The target is an NlpC/P60 domain-containing protein from Peptostreptococcaceae.

Target sequence: MIIKKTLLAAIFTLGFAGLSMNFSYADEAEIFNNEVETKTTVAKEVAEPVNIEVSELEKLLALNEEQTKIEEKVEKERQAEKVEEEISVSADADKLIVIAKSKLGSPYSFGSLGPSAFDCSGYTSYVFRQMGISLPRTASSQAYGGVKVAKANLKKGDLVFFNTYGGISHVGIYIENGNFIHASSYGSGVVVSNINDSYYAPRYVTAARYL

Starting minibinder sequence: RKLLILLMLLSRLNSLAASSSSARRYIRRQRRLHAQFIEQFQEREARGEDDDDDEERIEAMQRLVEEAQRMAQQ

The two are predicted to dock like this:
Amino acid sequence: MIIKKTLLAAIFTLGFAGLSMNFSYADEAEIFNNEVETKTTVAKEVAEPVNIEVSELEKLLALNEEQTKIEEKVEKERQAEKVEEEISVSADADKLIVIAKSKLGSPYSFGSLGPSAFDCSGYTSYVFRQMGISLPRTASSQAYGGVKVAKANLKKGDLVFFNTYGGISHVGIYIENGNFIHASSYGSGVVVSNINDSYYAPRYVTAARYL
Amino acid sequence: RKLLILLMLLSRLNSLAASSSSARRYIRRQRRLHAQFIEQFQEREARGEDDDDDEERIEAMQRLVEEAQRMAQQ
């Protein structure tokens, strides 16, 4: 279980993404391993004085040092890729919110998917479609897609779900500081509300991430 | 076991190759989200916790993998 995340990633990489950075590192490690195997085989056949074993030890230490450098390079590149992905996700969330806010004040209309009127899940579907993401049509179906998100871990662009009239029956797009944007049937249509206000707080059900 | 299903789905996502930039972006997003779910699932299992919704979420993720496969074929 523990060897765990690194080993699991390596297994998948070997099985499926052989042209990536990992294959490059595997090739280098394979080359080093072949050298060590060859040297080890020769050393076993020659039960010779310390001088030969000292030279072999120095070569093995050099190969181990090179393998360590390769492992450090792989980790550095993996961290850079992770940072790049986080930046990309943050930019997508900002763009999504710009699109979401561009529809403030649009009227609520049951069954509507935009571009000028929406129901709650039609609004989220419209906004996410502009990002190339298809959401299921209903609020309840949207809640079971994506990845479940704990309330404490809400990020910009997460969908938040409420029980307003039975089961998961309402959805909005989280912004920040408890604020979410949604098409509300109670008033002006697309508005910003807060997950902690007296109406929404007791009706909060779950959240899902599609970004 | 549910974990094996999840790992199989992630493996299918990781095997996809697509020529269009929109399909590649979608697939990359799905890989990230799938990995996050697997991590959450493993953490709950380690604590002995069960989530009544996990089967429904696995089914939803399966549909998303099928969508990713369709996009990769276009």

All structures and outcomes here come from computed predictions, not measurements.

Problem: Does the binder gain or lose predicted affinity with the edit Leu64 to Tyr?

Solution: It gains predicted affinity. The starting design has no reliable placement on the target, whereas Tyr64, in helix 3, hydrogen-bonds to the backbone of target Ser134 and rests against target Tyr210. A ring tipped with a hydroxyl plausibly helps by offering both packing and a polar bond. This variant becomes the parent sequence, the basis for further edits until another beats it.

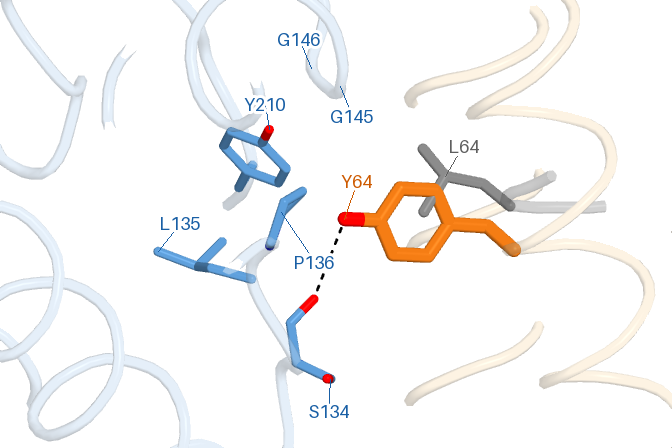
Leu64 to Tyr, with the old side chain gray, the new one orange, and target residues including Ser134 and Tyr210 blue. Each close-up shows one of several predicted models, with close polar atoms joined by dashes; some don't hold up in repeat predictions, and the text doesn't count them.

Problem: If I introduce Leu33 to Val, does predicted binding go down?

Solution: Yes, it drops sharply. Leu33, in helix 2, nestles against target Val147, Arg209 and Tyr210; with valine, the binder's position becomes uncertain. Valine is also hydrophobic but probably too short to reach this patch. Leu33 stays.

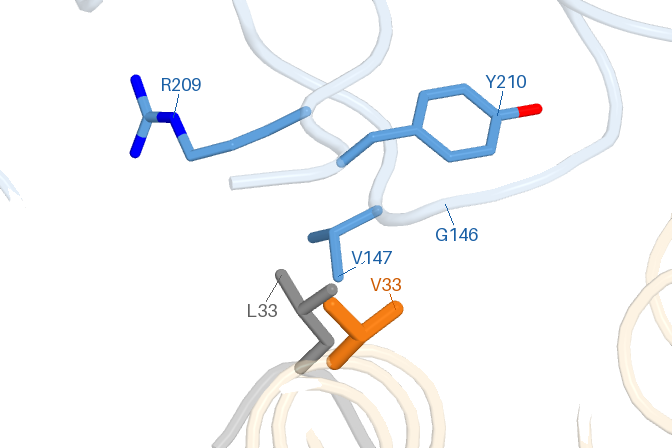
Leu33 to Val, beside target Val147, Arg209 and Tyr210.

Problem: Assuming the Arg57 to Gln variant were built, would it be expected to outbind the parent sequence?

Solution: Probably not; it is predicted to fall short. Arg57, in helix 3, hydrogen-bonds to the target backbone at Ala143 and Gly146 and touches target Tyr144 and Lys148. Glutamine removes a positive charge near that lysine, yet leaves no convincing complex. Arginine's reach and hydrogen bonds seem to outweigh any repulsion, and it stays.

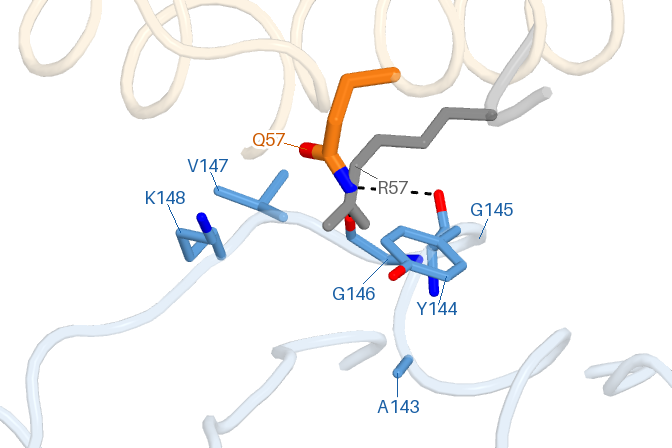
Arg57 to Gln, near target Ala143, Tyr144, Gly146 and Lys148.

Problem: The claim is that Gln40 to Leu makes a better predicted binder. Agree or disagree?

Solution: Disagree; predicted binding is far worse. Gln40, in helix 2, hydrogen-bonds to the backbone of target Lys148. Leucine's side chain cannot, which may be why the variant finds no dependable fit. Gln40 is retained.

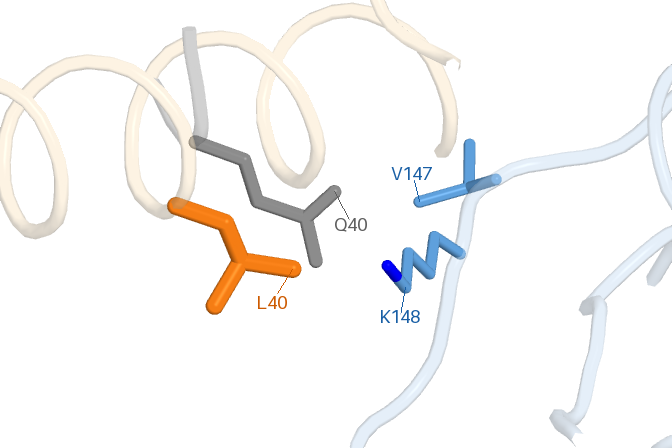
Gln40 to Leu, beside target Val147 and Lys148.

Problem: Could you tell me whether Gln36 to Leu loses or gains modelled affinity?

Solution: It gains modelled affinity and joins the parent sequence. Both side chains lean from helix 2 onto target Val147. The partner is unchanged, but nonpolar leucine probably suits valine better than a polar amide does.

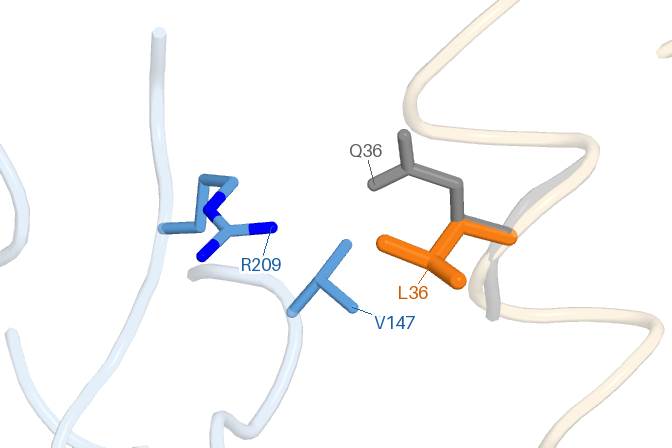
Gln36 to Leu, near target Val147 and Arg209.

Problem: If I introduce Arg32 to Ser, does computed binding fall?

Solution: Yes, steeply. Arg32, in helix 2, lies against target Glu85 and Val89, forms a salt bridge with that glutamate, and hydrogen-bonds to the backbone of target Leu211. Short, neutral serine presumably cannot replace these links, and the binder is no longer placed with confidence. Arg32 stays.

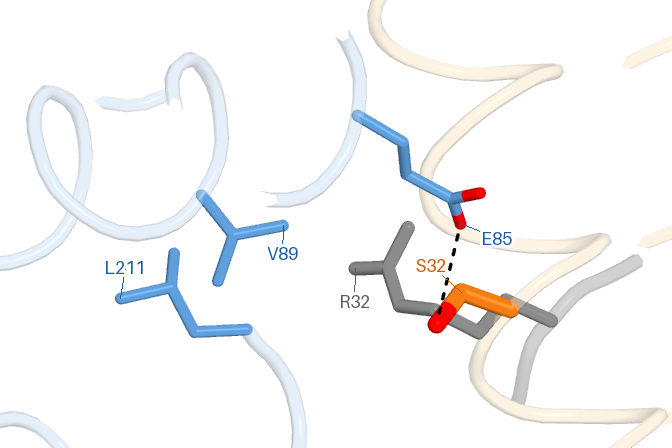
Arg32 to Ser, with target Glu85, Val89 and Leu211.

Problem: Would a Leu36 to Ile variant beat the parent sequence in predicted binding?

Solution: Probably not; they come out about even. Isoleucine still meets target Val147, although binder Leu33 loses contact with target Arg209. Either hydrophobic shape appears adequate at position 36, and leucine remains.

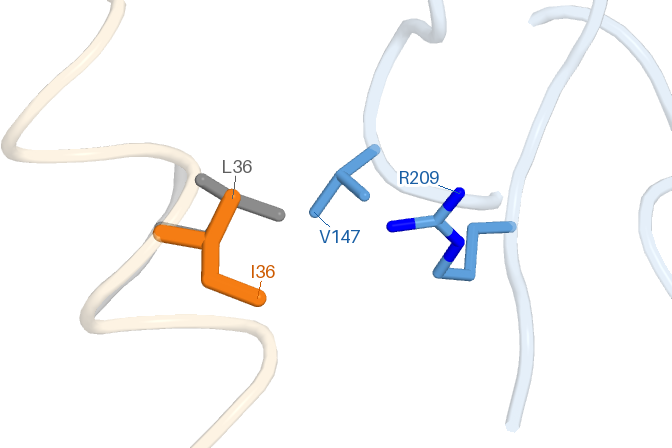
Leu36 to Ile, near target Val147 and Arg209.

Problem: The claim is that Glu56 to Asn improves predicted binding. Agree or disagree?

Solution: Disagree; it is about equal. Glu56, in helix 3, rests on target Tyr144, which the shorter asparagine only grazes. Neither this contact nor the negative charge seems critical. The parent sequence keeps Glu56.

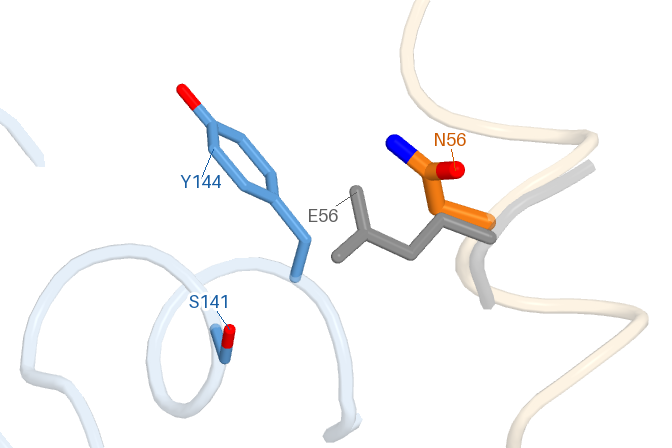
Glu56 to Asn, beside target Ser141 and Tyr144.

Problem: Does Leu33 to Asp gain or lose computed affinity?

Solution: It loses a great deal, so Leu33 stays. Leucine's packing against target Val147, Arg209 and Tyr210 gives way to an uncertain complex. Despite the nearby arginine, burying a charge here is probably costly. Together with the valine result, this suggests that both length and hydrophobicity matter.

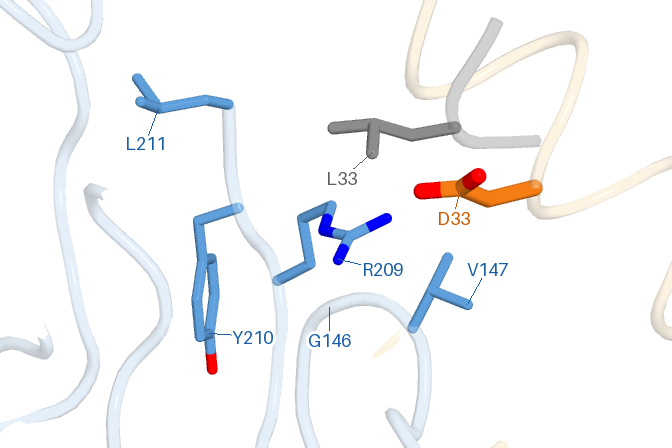
Leu33 to Asp, with target Val147, Arg209 and Tyr210.

Problem: If I introduce Arg28 to Lys, does predicted binding go down?

Solution: No, it holds roughly steady. Neither side chain at this helix 2 position touches the target consistently, and both are positive, so little appears to change. Arg28 remains.

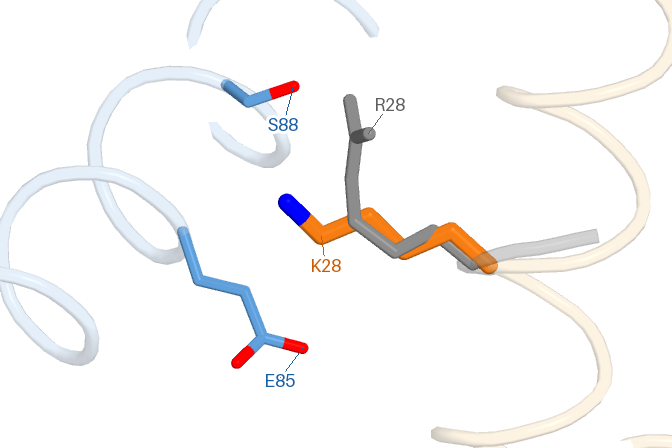
Arg28 to Lys, with target Glu85 and Ser88.

Problem: Assuming the Asp53 to Glu variant were built, would it be expected to outbind the parent sequence?

Solution: Most likely, yes, and the edit is carried forward. Both acidic residues sit against target Tyr144 from helix 3. Glutamate's extra length might ease the fit, but the contacts do not explain the gain.

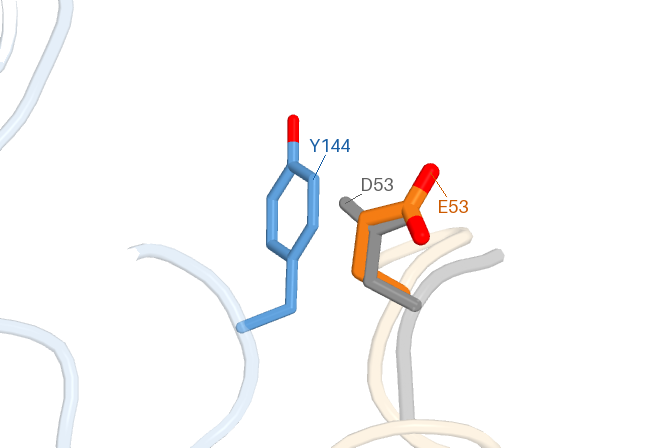
Asp53 to Glu, beside target Tyr144.

Problem: The claim is that Tyr64 to Asn strengthens modelled binding. Agree or disagree?

Solution: Disagree; modelled binding weakens. Asparagine gives up tyrosine's backbone hydrogen bond to target Ser134 and its packing against target Tyr210, and merely brushes target Gly145. A small polar group apparently cannot stand in for the large ring, so Tyr64 stays.

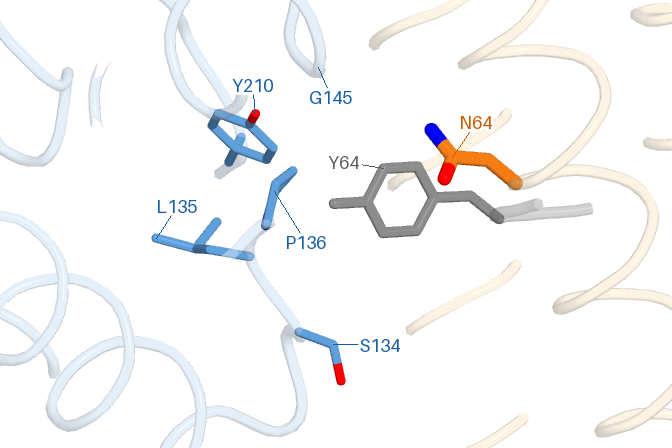
Tyr64 to Asn, near target Ser134, Gly145 and Tyr210.

Problem: Could you tell me whether Ala68 to Gly raises or lowers predicted affinity?

Solution: It lowers it, and Ala68 is kept. Neither residue has a lasting contact with the target, so the cause may be indirect: glycine's flexibility could destabilize helix 3, which carries Tyr64 one turn away.

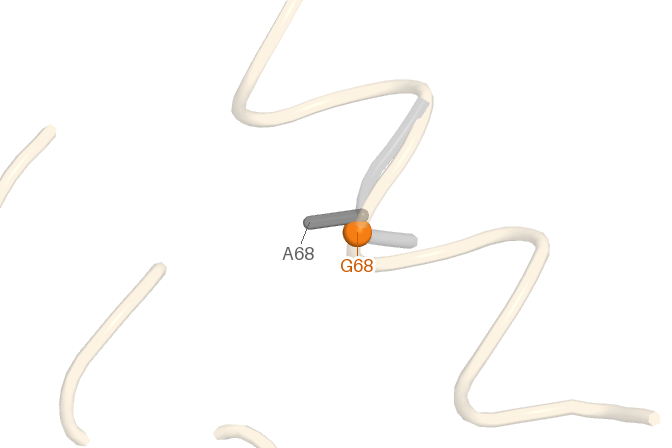
Ala68 to Gly, with no target residue close enough to draw.

Problem: If I introduce Ala60 to Asn, does computed binding drop?

Solution: No, it stays about level. Asparagine, in helix 3, keeps alanine's contact with target Gly145 and adds a hydrogen bond to its backbone, while binder Arg57 loses its packing against target Tyr144. The two changes may cancel. Ala60 remains.

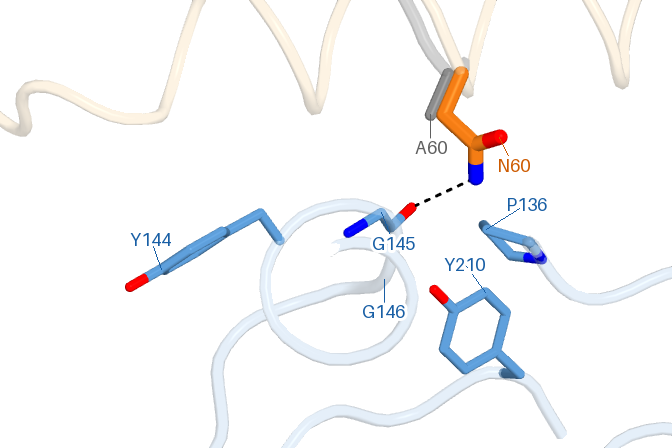
Ala60 to Asn, beside target Tyr144, Gly145 and Gly146.

Problem: Would an Arg32 to Trp variant beat the parent sequence in predicted binding?

Solution: Probably not; it falls far short. The binder has no trustworthy placement without arginine's salt bridge to target Glu85 and backbone bond to target Leu211. Since small serine and bulky tryptophan both fare badly, a long, flexible, positive side chain is probably what counts. Arg32 stays.

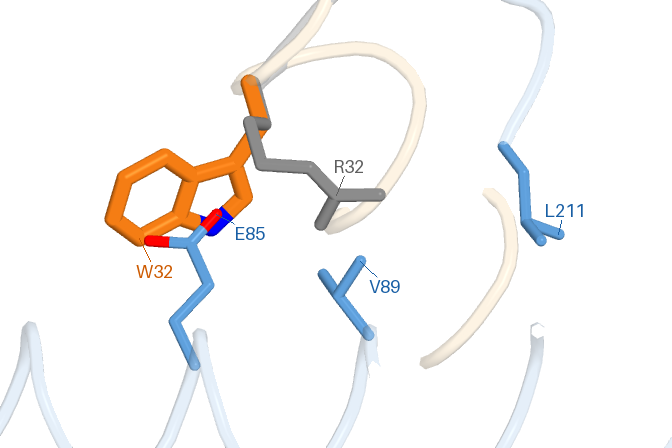
Arg32 to Trp, laid onto the parent sequence's pose, with target Glu85, Val89 and Leu211.

Problem: The claim is that Phe41 to Val, Glu53 to Asp and Met61 to Phe together make a better predicted binder. Agree or disagree?

Solution: Agree; predicted binding improves, and all three are kept. In helix 3, Met61 scarcely reaches target Val147, whereas Phe61 lies against target Gly146 and Val147. Position 53 returns to aspartate and still touches target Tyr144. Position 41, in helix 2, has no consistent target contact before or after.

Elsewhere, binder Tyr64 trades its backbone hydrogen bond with target Ser134 for one with target Gly145, which it also packs against. Binder Arg57 gains a backbone bond to target Gly146 but leaves target Tyr144, and binder Leu33 leaves target Arg209. The new ring may cover the glycine and valine surface well, but no single edit can be credited.

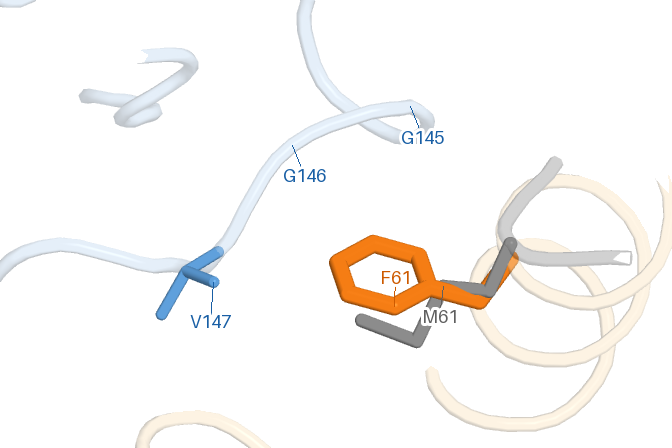
Met61 to Phe, beside target Gly145, Gly146 and Val147.

This variant is the best overall, with a confidently modelled interface and far better predicted binding than the start.

Final sequence: RKLLILLMLLSRLNSLAASSSSARRYIRRQRRLHALFIEQVQEREARGEDDDDDEERIEAFQRYVEEAQRMAQQ

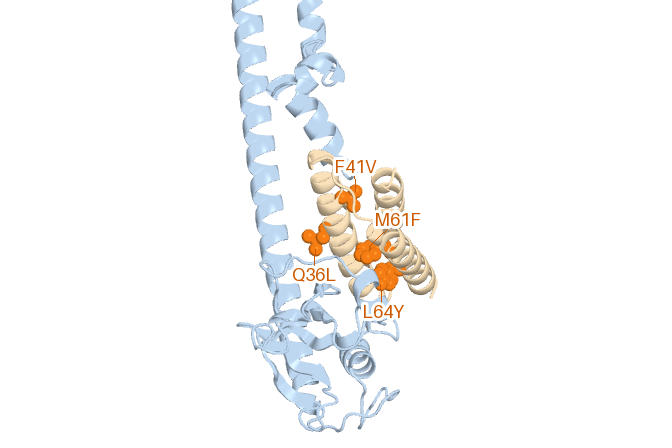
The whole final complex, with the target pale blue, the binder pale orange, and side chains that differ from the start as orange spheres.

Against this target, the predictions favor hydrophobic packing around target Val147, flanked by polar anchors. The binder's packing comes from leucine at 33, leucine or isoleucine at 36 and, less certainly, phenylalanine at 61. Its favored anchors are Arg32, which pairs with target Glu85, and Gln40, Arg57 and Tyr64, whose side chains can reach and hydrogen-bond to the target backbone. Binder Arg29 also touches target Ile133 and Leu211, and binder Asp51 forms a salt bridge with target Lys148, though no edit tests either.

Binder positions 28, 56 and 60 tolerate the edits tried. At 53, glutamate is favored as a lone edit, although the best design carries aspartate. The predictions argue against shortening or charging Leu33, replacing Arg32 with a neutral residue, making Gln40 nonpolar, shrinking Arg57 or Tyr64, and putting glycine into the helix at 68.